The target is a CSD domain-containing protein.

Target sequence: MAERESGVVKWFSDEKGYGFITQNSGGPDLFVTFRAIEGSGFKSLKDGQAVSYEIAQGPKGPQAEHVRVET

Starting nanobody (VHH), numbered sequentially along the chain: QVQLVESGGSLVQPGGSLRLSCAASGRTSSIVAMGWFRQAPGKEREFVAAIESDDGTTNYADSAKGRFTLSRDNTKNTVYLQMNSLKPDDTAVYYCAAGADEYEDGYKYGVIYWGQGTQVTVSS

The predicted pose of the binder on its target:
């Protein structure tokens, strides 16, 4: 089971359905698409939201999976 | 690789009803959710409602709850937005959206496809 990490949404485009997360750990920015966000429907993120996630490898580098907004 | 065609936008009086339709074509098997957004003049595009392809779970924006109903015709990849008790504040261009899984070099990621929009005007 992958360890969950934490970060902050760098930016997310509601129109494109993707964006990037800045990791709290100082690792590389992670690609995130709306499909990776936990929940149903057309989920999106807002710049500056605190999130938790699991890191996976995607076709364009590291990406976030199972992204959850933390409040 | 997914095309969306909206229809049903019209001028209606306050309190009236309207049904919007959106038909998907192309690589429809990749669609994981379909739904509706709207954009009023001078405002940002906002979510209205969506339905999951797998289990038919629906989600509504607070502004739509109790007045709008999203449904689908599985055999035609068509979703419908039934809008009741319409108010002037509902005036907007309504956009159909489809979220789809895309594959590149064996990797899966999501994209959103948009229709052209259909105008709904609620005015006396």
């Amino acid at each position: 089971m992958a360890e969950r990490e934490s970060g902050v949404v760098k930016w997310f485009s509601d129109e494109k359905g993707y964006g990037f997360i800045t990791q709290n750990s100082g690792g590389p920015d992670l690609f995130v698409t709306f499909r990776a966000i936990e929940g149903s429907g057309f989920k999106s993120l807002k710049d500056g939201q605190a999130v938790s996630y699991e890191i996976a490898q995607g076709p364009k580098g590291p990406q976030a999976e199972h992204v959850r907004v933390e409040t | 690789q997914v095309q969306l065609v909206e229809s049903g936008g019209s001028l209606v009086q306050p309190g009236g009803s309207l049904r919007l339709s959106c038909a998907a074509s192309g690589r429809t098997s990749s669609i994981v959710a379909m739904g509706w957004f709207r954009q009023a003049p001078g405002k940002e595009r906002e979510f209205v409602a969506a339905i999951e392809s797998d289990d038919g779970t629906t989600n509504y924006a607070d502004s739509a709850k109790g007045r709008f109903t999203l449904s689908r015709d599985n055999t035609k990849n068509t979703v419908y937005l039934q809008m009741n008790s319409l108010k002037p504040d509902d005036t907007a261009v309504y956009y159909c959206a489809a979220g789809a899984d895309e594959y590149e070099d064996g990797y899966k990621y999501g994209v959103i496809y948009w229709g052209q929009g259909t105008q709904v005007t609620v005015s006396s």

All structures and binding outcomes here are computed predictions, not measurements.

## Design 1

The binder bearing Ala33→Leu is predicted to far outperform the starting nanobody and becomes the current lead. The starting sequence has no reliable placement on the target, whereas Leu33, in CDR1, rests against target Phe34, Gly41 and Phe42. The longer aliphatic side chain probably gives the binder a foothold on this aromatic patch.

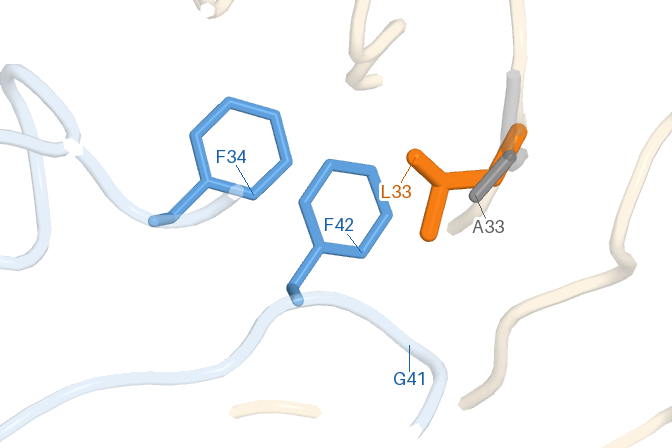
Ala33→Leu, with the old side chain in gray, the new one in orange, and target Phe34, Gly41 and Phe42 in blue. The close-ups each come from a single predicted structure, whose polar contacts are dashed; some don't hold up in repeat predictions, and the text doesn't count them.

## Design 2

The binder is altered by Gly110→Met in CDR3. Its predicted grip on the target is greatly loosened. Gly110 makes a backbone hydrogen bond to target Thr33 in the current lead, but the variant has no dependable binding mode. In this loop, a side chain may disturb the geometry that bond needs.

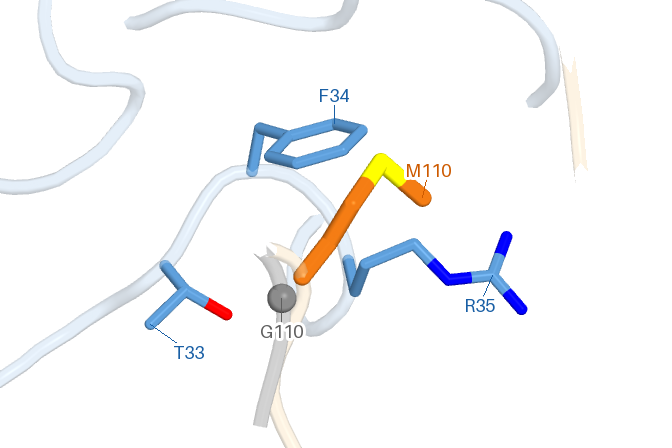
Gly110→Met, overlaid on the earlier pose, with target Thr33, Phe34 and Arg35.

## Design 3

The Leu33→Val + Gly35→Phe + Ile112→Asp variant's affinity is estimated to be far lower than that of the current lead. Binder Leu33 and CDR3 Ile112 both contact target Phe34 and Phe42 beforehand, and CDR1 Gly35 grazes Phe42. The variant cannot be placed reliably. A charge against aromatic rings, a shorter residue 33 and crowding at 35 are all plausible causes.

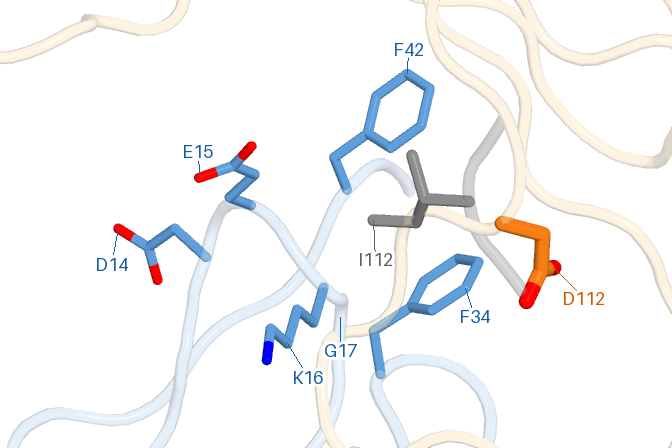
Ile112→Asp, overlaid on the earlier pose, with target Lys16, Gly17, Phe34 and Phe42.

## Design 4

With Tyr107→Asn + Val111→Gly + Ile112→Tyr, all in CDR3, the binder is predicted to bind more tightly and becomes the current lead. Tyr112 keeps the isoleucine's contacts with target Gly17, Phe34 and Phe42. It also lies against target Lys16, pairs with it backbone to backbone, and hydrogen-bonds to the backbone of target Lys43.

Asn107 gives up the tyrosine's packing on target Gln57 to Pro59, and Gly111 makes only glancing contacts. Elsewhere, binder Val32 and Phe47 reach the aromatic patch, while contacts with target Glu15 and Pro59 are lost. Tyr112 may drive the gain, but it is not tested alone.

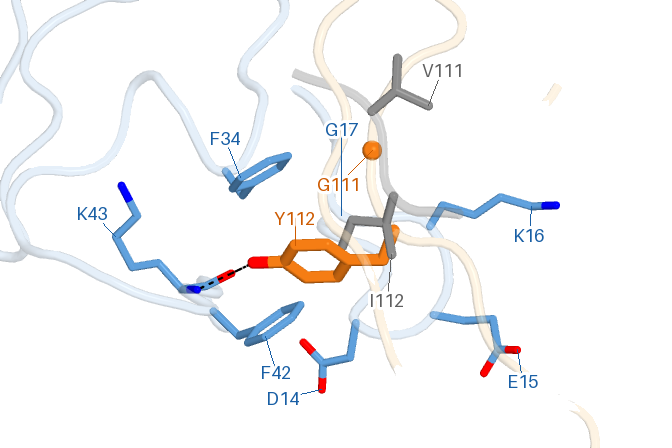
Val111→Gly + Ile112→Tyr, with target Lys16, Gly17, Phe34, Phe42 and Lys43.

## Design 5

The binder bearing Gly99→Tyr is predicted to fall far short of the current lead. Gly99, in CDR3, lightly touches target Phe34 and Phe42, and with tyrosine no convincing complex emerges. There may be no room for a ring, despite the aromatic neighbours.

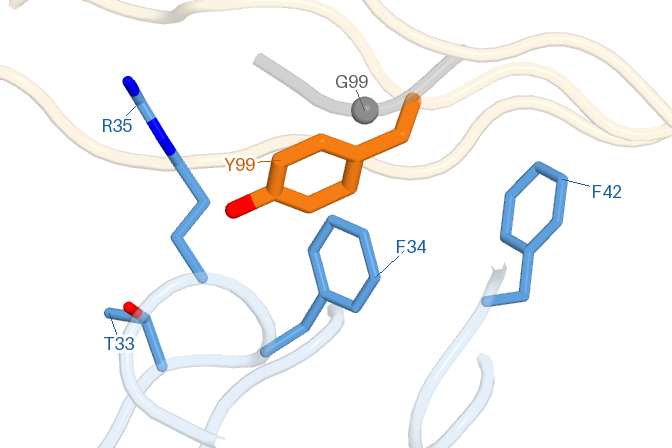
Gly99→Tyr, with target Thr33, Phe34, Arg35 and Phe42.

## Design 6

The binder is altered by Gly35→Ser + Asp101→Glu + Gly106→Ala + Tyr112→Ser. Its modelled grip is much weakened, and its placement becomes uncertain. The mutations remove the Tyr112 ring and lengthen CDR3 Asp101, which forms a salt bridge with target Arg35. Lost aromatic packing is a likely cost, though the other changes may contribute.

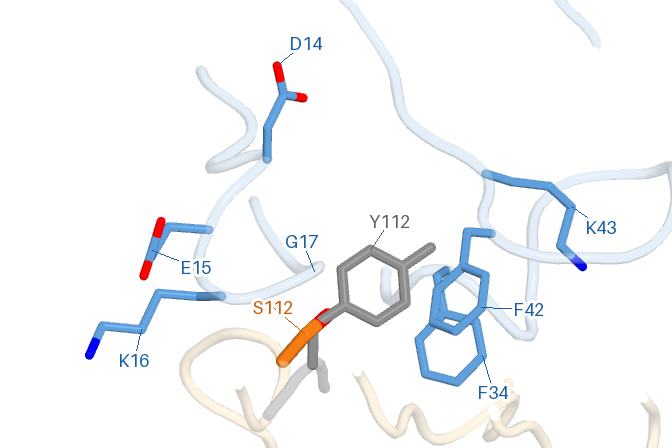
Tyr112→Ser, overlaid on the earlier pose, with target Lys16, Phe34, Phe42 and Lys43.

## Design 7

The Ser30→Gly + Gly106→Asp + Asn107→Thr + Tyr112→Ile variant's affinity is estimated to be lower than that of the current lead. Ile112 preserves the packing and the backbone pairing with target Lys16, but lacks the hydrogen bond to target Lys43. Binder Asp101 loses its salt bridge, and Val32 and Phe47 leave the aromatic patch. New interactions, including binder Glu52 with target Arg35 and binder Asp106 with target Lys60, apparently do not compensate.

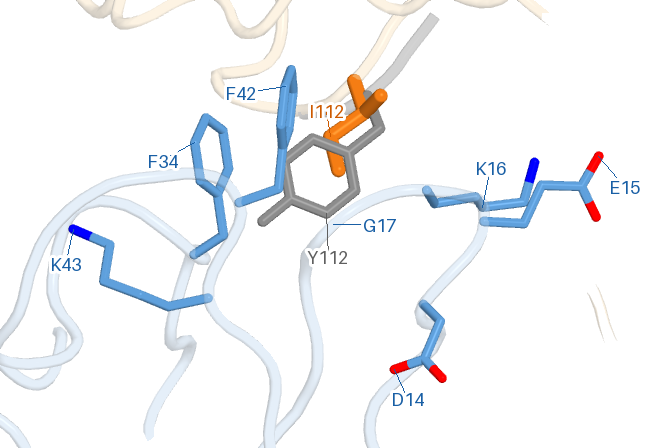
Tyr112→Ile, with target Lys16, Phe34, Phe42 and Lys43.

## Design 8

With Ser30→Gly alone, the binder is predicted to bind about as tightly as the current lead, which is retained. Neither residue at this CDR1 position has a lasting target contact, suggesting that the loss in design 7 comes from its other mutations.

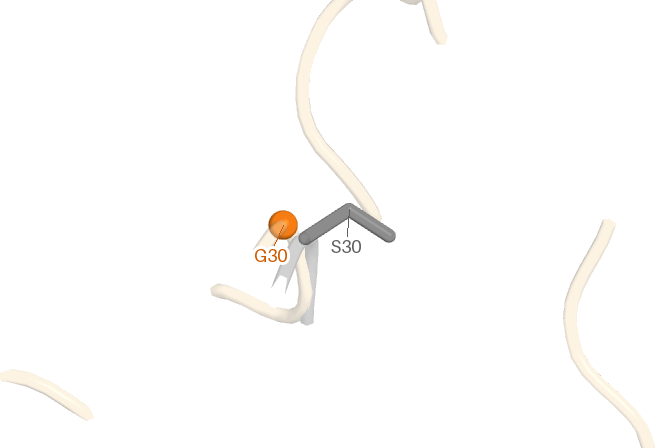
Ser30→Gly, with no target residue near enough to draw.

## Design 9

The binder bearing Gly35→Asn underperforms the current lead by a wide predicted margin. Asn35 grazes target Phe42 just as glycine does, but binder Leu33 loses both target phenylalanines and binder Ala97 loses Phe42. Although binder Tyr109 and Trp114 gain contacts elsewhere, the added side chain seems to unseat the hydrophobic core.

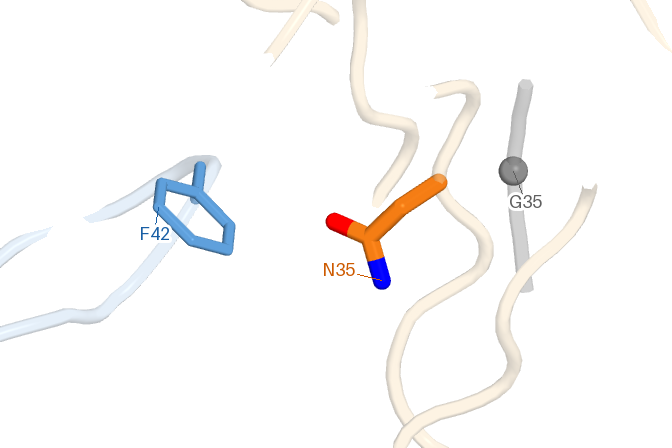
Gly35→Asn, with target Phe42.

## Design 10

The binder is altered by Val32→Tyr + Gly35→Gln + Tyr112→Phe. Its computed grip loosens sharply, leaving no trustworthy pose. CDR1 Val32 sits against target Phe34 and Arg35 in the current lead. Extra bulk there or at binder position 35 may interfere, and Phe112 lacks the tyrosine's hydrogen-bonding hydroxyl.

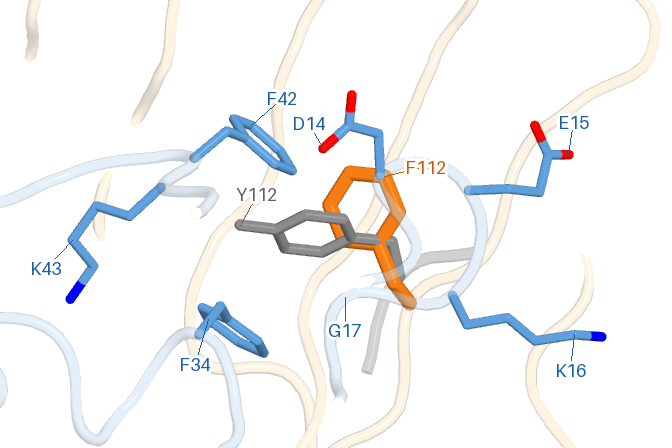
Tyr112→Phe, overlaid on the earlier pose, with target Lys16, Phe34, Phe42 and Lys43.

## Design 11

The Leu33→Asn + Ala50→Ser + Asn59→Asp + Asp101→Gln variant's affinity is estimated to be far below that of the current lead. Asn33 hydrogen-bonds to the backbone of target Gly41 but no longer covers Phe34, and Gln101 touches target Arg35 without a salt bridge. In CDR2, Ser50 stays against target Phe42, while Asp59 loses a faint contact with target Ser40. The lost hydrophobic packing and charge pairing are the likeliest costs.

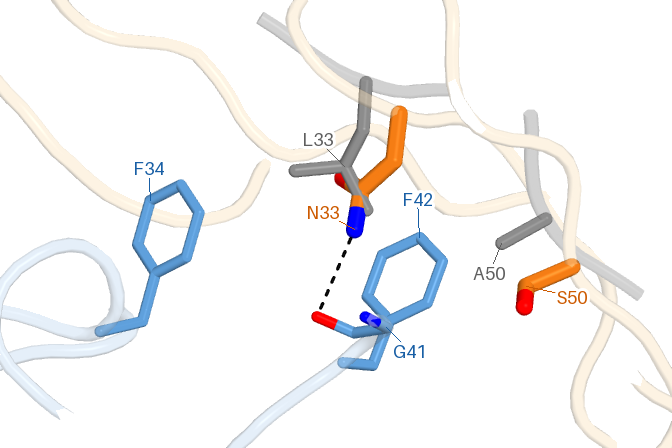
Leu33→Asn + Ala50→Ser, with target Phe34, Gly41 and Phe42.

## Design 12

With Gly99→Ser, the binder is expected to bind much less tightly and has no well-defined placement. Even a small side chain beside target Phe34 and Phe42 is poorly tolerated, so this position may need glycine's minimal size or its backbone freedom.

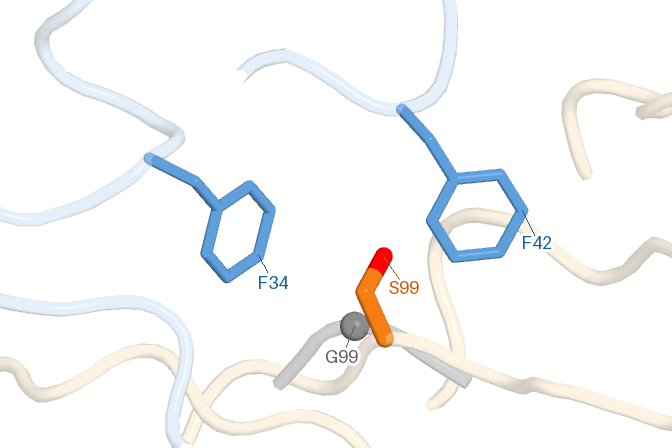
Gly99→Ser, with target Phe34 and Phe42.

## Design 13

The binder bearing Tyr112→Thr is predicted to perform far worse than the current lead, with no reliable pose. This single mutation isolates the importance of position 112. Threonine is probably too short and polar to span target Lys16, Gly17, Phe34 and Phe42, as tyrosine and isoleucine do.

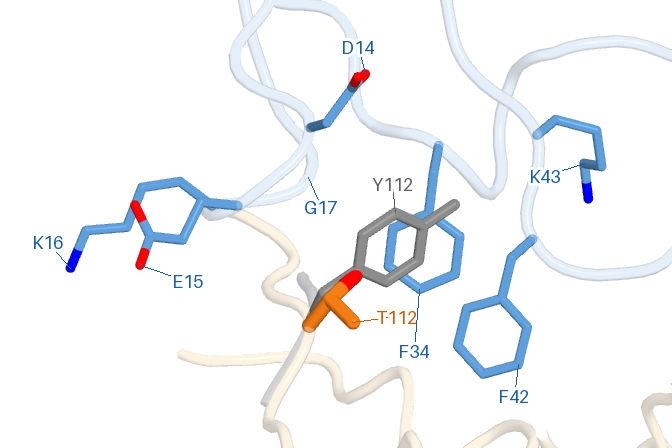
Tyr112→Thr, with target Lys16, Gly17, Phe34, Phe42 and Lys43.

## Design 14

The binder is altered by Asn59→Gln + Gly99→Val + Gly106→Asp + Tyr112→Phe. Its predicted hold is far weaker, and its position on the target is unresolved. Replacing Gly99 next to the aromatic patch could suffice, given designs 5 and 12, so the cost of Phe112 remains unknown.

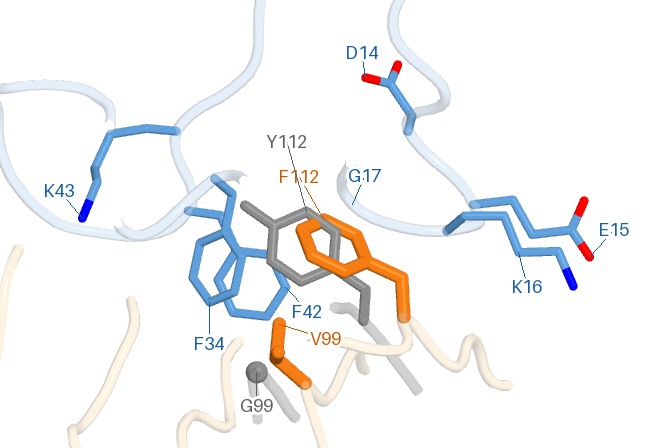
Gly99→Val + Tyr112→Phe, with target Lys16, Phe34, Phe42 and Lys43.

## Design 15

The Ala50→Ser + Asn59→Leu + Ala100→Val + Gly110→Met variant's affinity is estimated to be higher than that of the current lead, which it replaces. Met110 packs against target Phe31 and Thr33, whereas glycine only brushes target Lys16 and Tyr18. Leu59 makes fuller contact with target Ser40, while Ser50 and Val100 keep their predecessors' contacts.

Added packing around the core plausibly explains the gain, though no mutation is isolated. Gly110→Met alone is strongly unfavorable in design 2, so its effect seems to depend on context, perhaps the CDR3 changes from design 4.

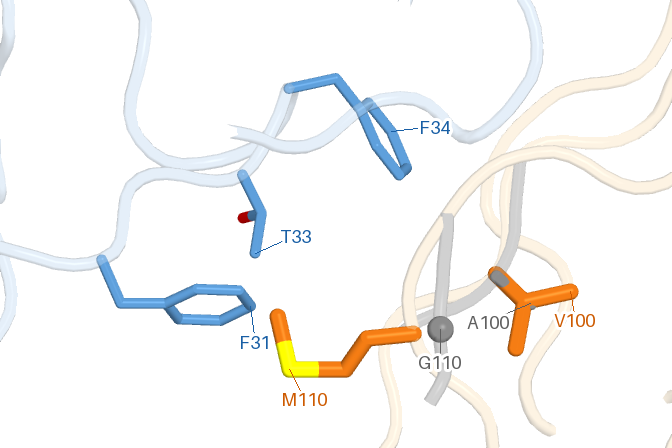
Ala100→Val + Gly110→Met, with target Phe31, Thr33 and Phe34.

## Design 16

With Leu33→Phe + Ala98→Leu + Asn107→Lys, the binder is predicted to bind far less tightly, and no credible complex is found. In the current lead, Leu33 covers the aromatic patch, CDR3 Ala98 grazes target Phe42, and Asn107 now meets target Pro59. The larger residues at 33 and 98 may overfill the core.

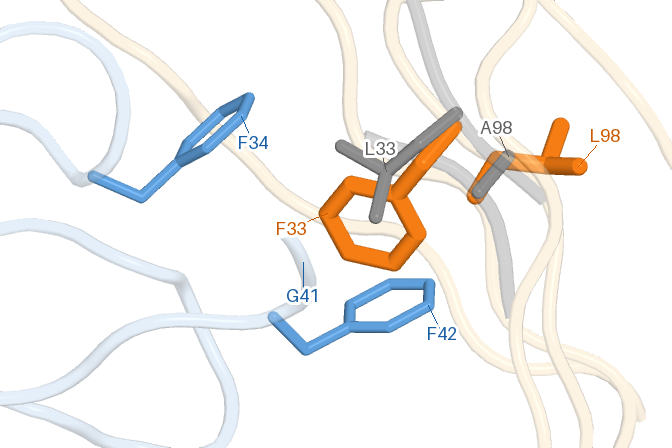
Leu33→Phe + Ala98→Leu, overlaid on the earlier pose, with target Phe34, Gly41 and Phe42.

## Design 17

The binder bearing Tyr103→Arg is predicted to perform like the current lead and is not carried forward. This CDR3 mutation removes packing against target Pro59 and brings a positive charge near target Arg35. Both look unfavorable, so the contacts do not explain the tolerance.

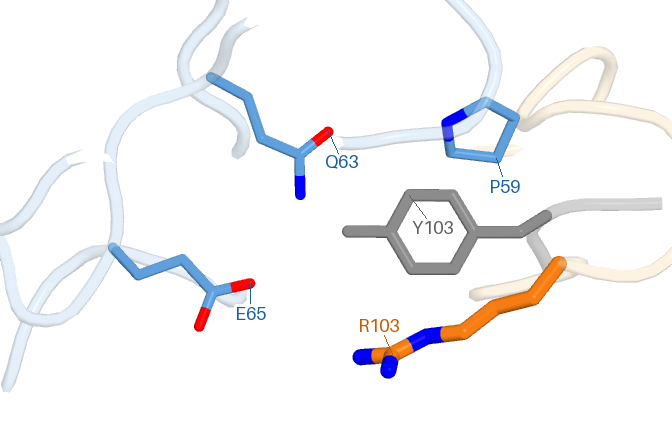
Tyr103→Arg, with target Pro59, Gln63 and Glu65.

## Design 18

The binder is altered by Asn107→Asp. Its modelled grip stays about the same, and the current lead is kept. Asp107 loses the contact with target Pro59 and gains no steady replacement, suggesting that this contact contributes little.

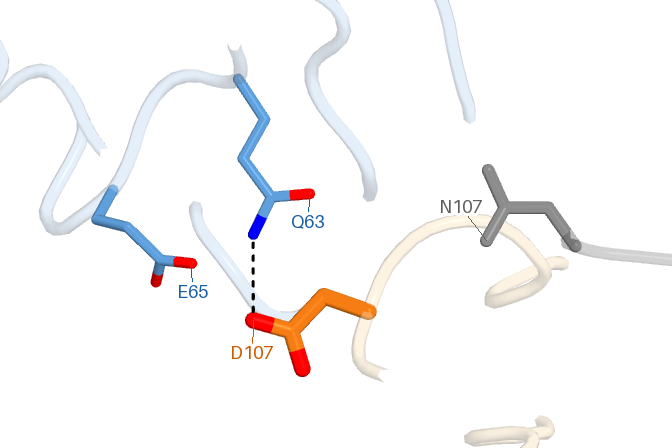
Asn107→Asp, with the earlier binder overlaid on the new pose, beside target Gln63 and Glu65.

## What the predictions favor

Design 15 is the best overall, combining the mutations of designs 1, 4 and 15. It is predicted to bind far better than the starting nanobody, with moderate confidence in the modelled interface.

Final sequence: QVQLVESGGSLVQPGGSLRLSCAASGRTSSIVLMGWFRQAPGKEREFVASIESDDGTTLYADSAKGRFTLSRDNTKNTVYLQMNSLKPDDTAVYYCAAGVDEYEDGNKYMGYYWGQGTQVTVSS

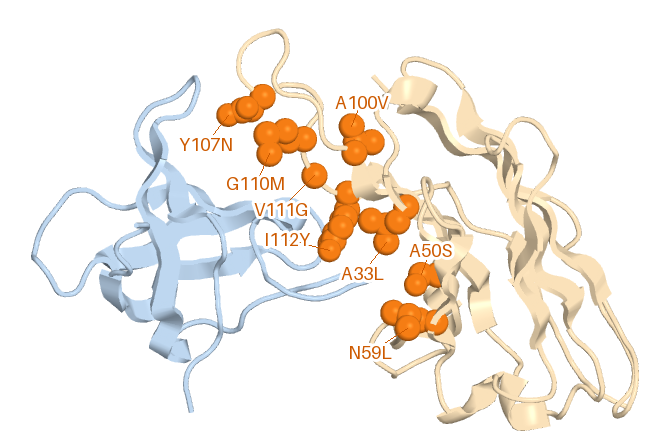
The final complex, with the target in pale blue, the binder in pale orange and side chains that differ from the start as orange spheres.

The predictions favor close hydrophobic coverage of target Phe34 and Phe42. On the binder, that means leucine at 33 and tyrosine at 112, supported by Val32, Phe37, Ser50 and Ala97. Tyr112 also hydrogen-bonds to the target backbone at Lys16 and Lys43. Around this core, the best design pairs an acidic Asp101 with target Arg35 and sets hydrophobic Leu59 and Met110 against target Ser40 and Phe31, respectively, although methionine suits only one of the two backgrounds tried.

Binder positions 30, 103 and 107 tolerate the single mutations tested. The predictions disfavor replacing binder Gly35 or Gly99 and putting a small polar residue at 112. On the less direct evidence of combined mutations, they also disfavor making residue 33 smaller, bulkier or polar, and giving up the salt bridge at 101.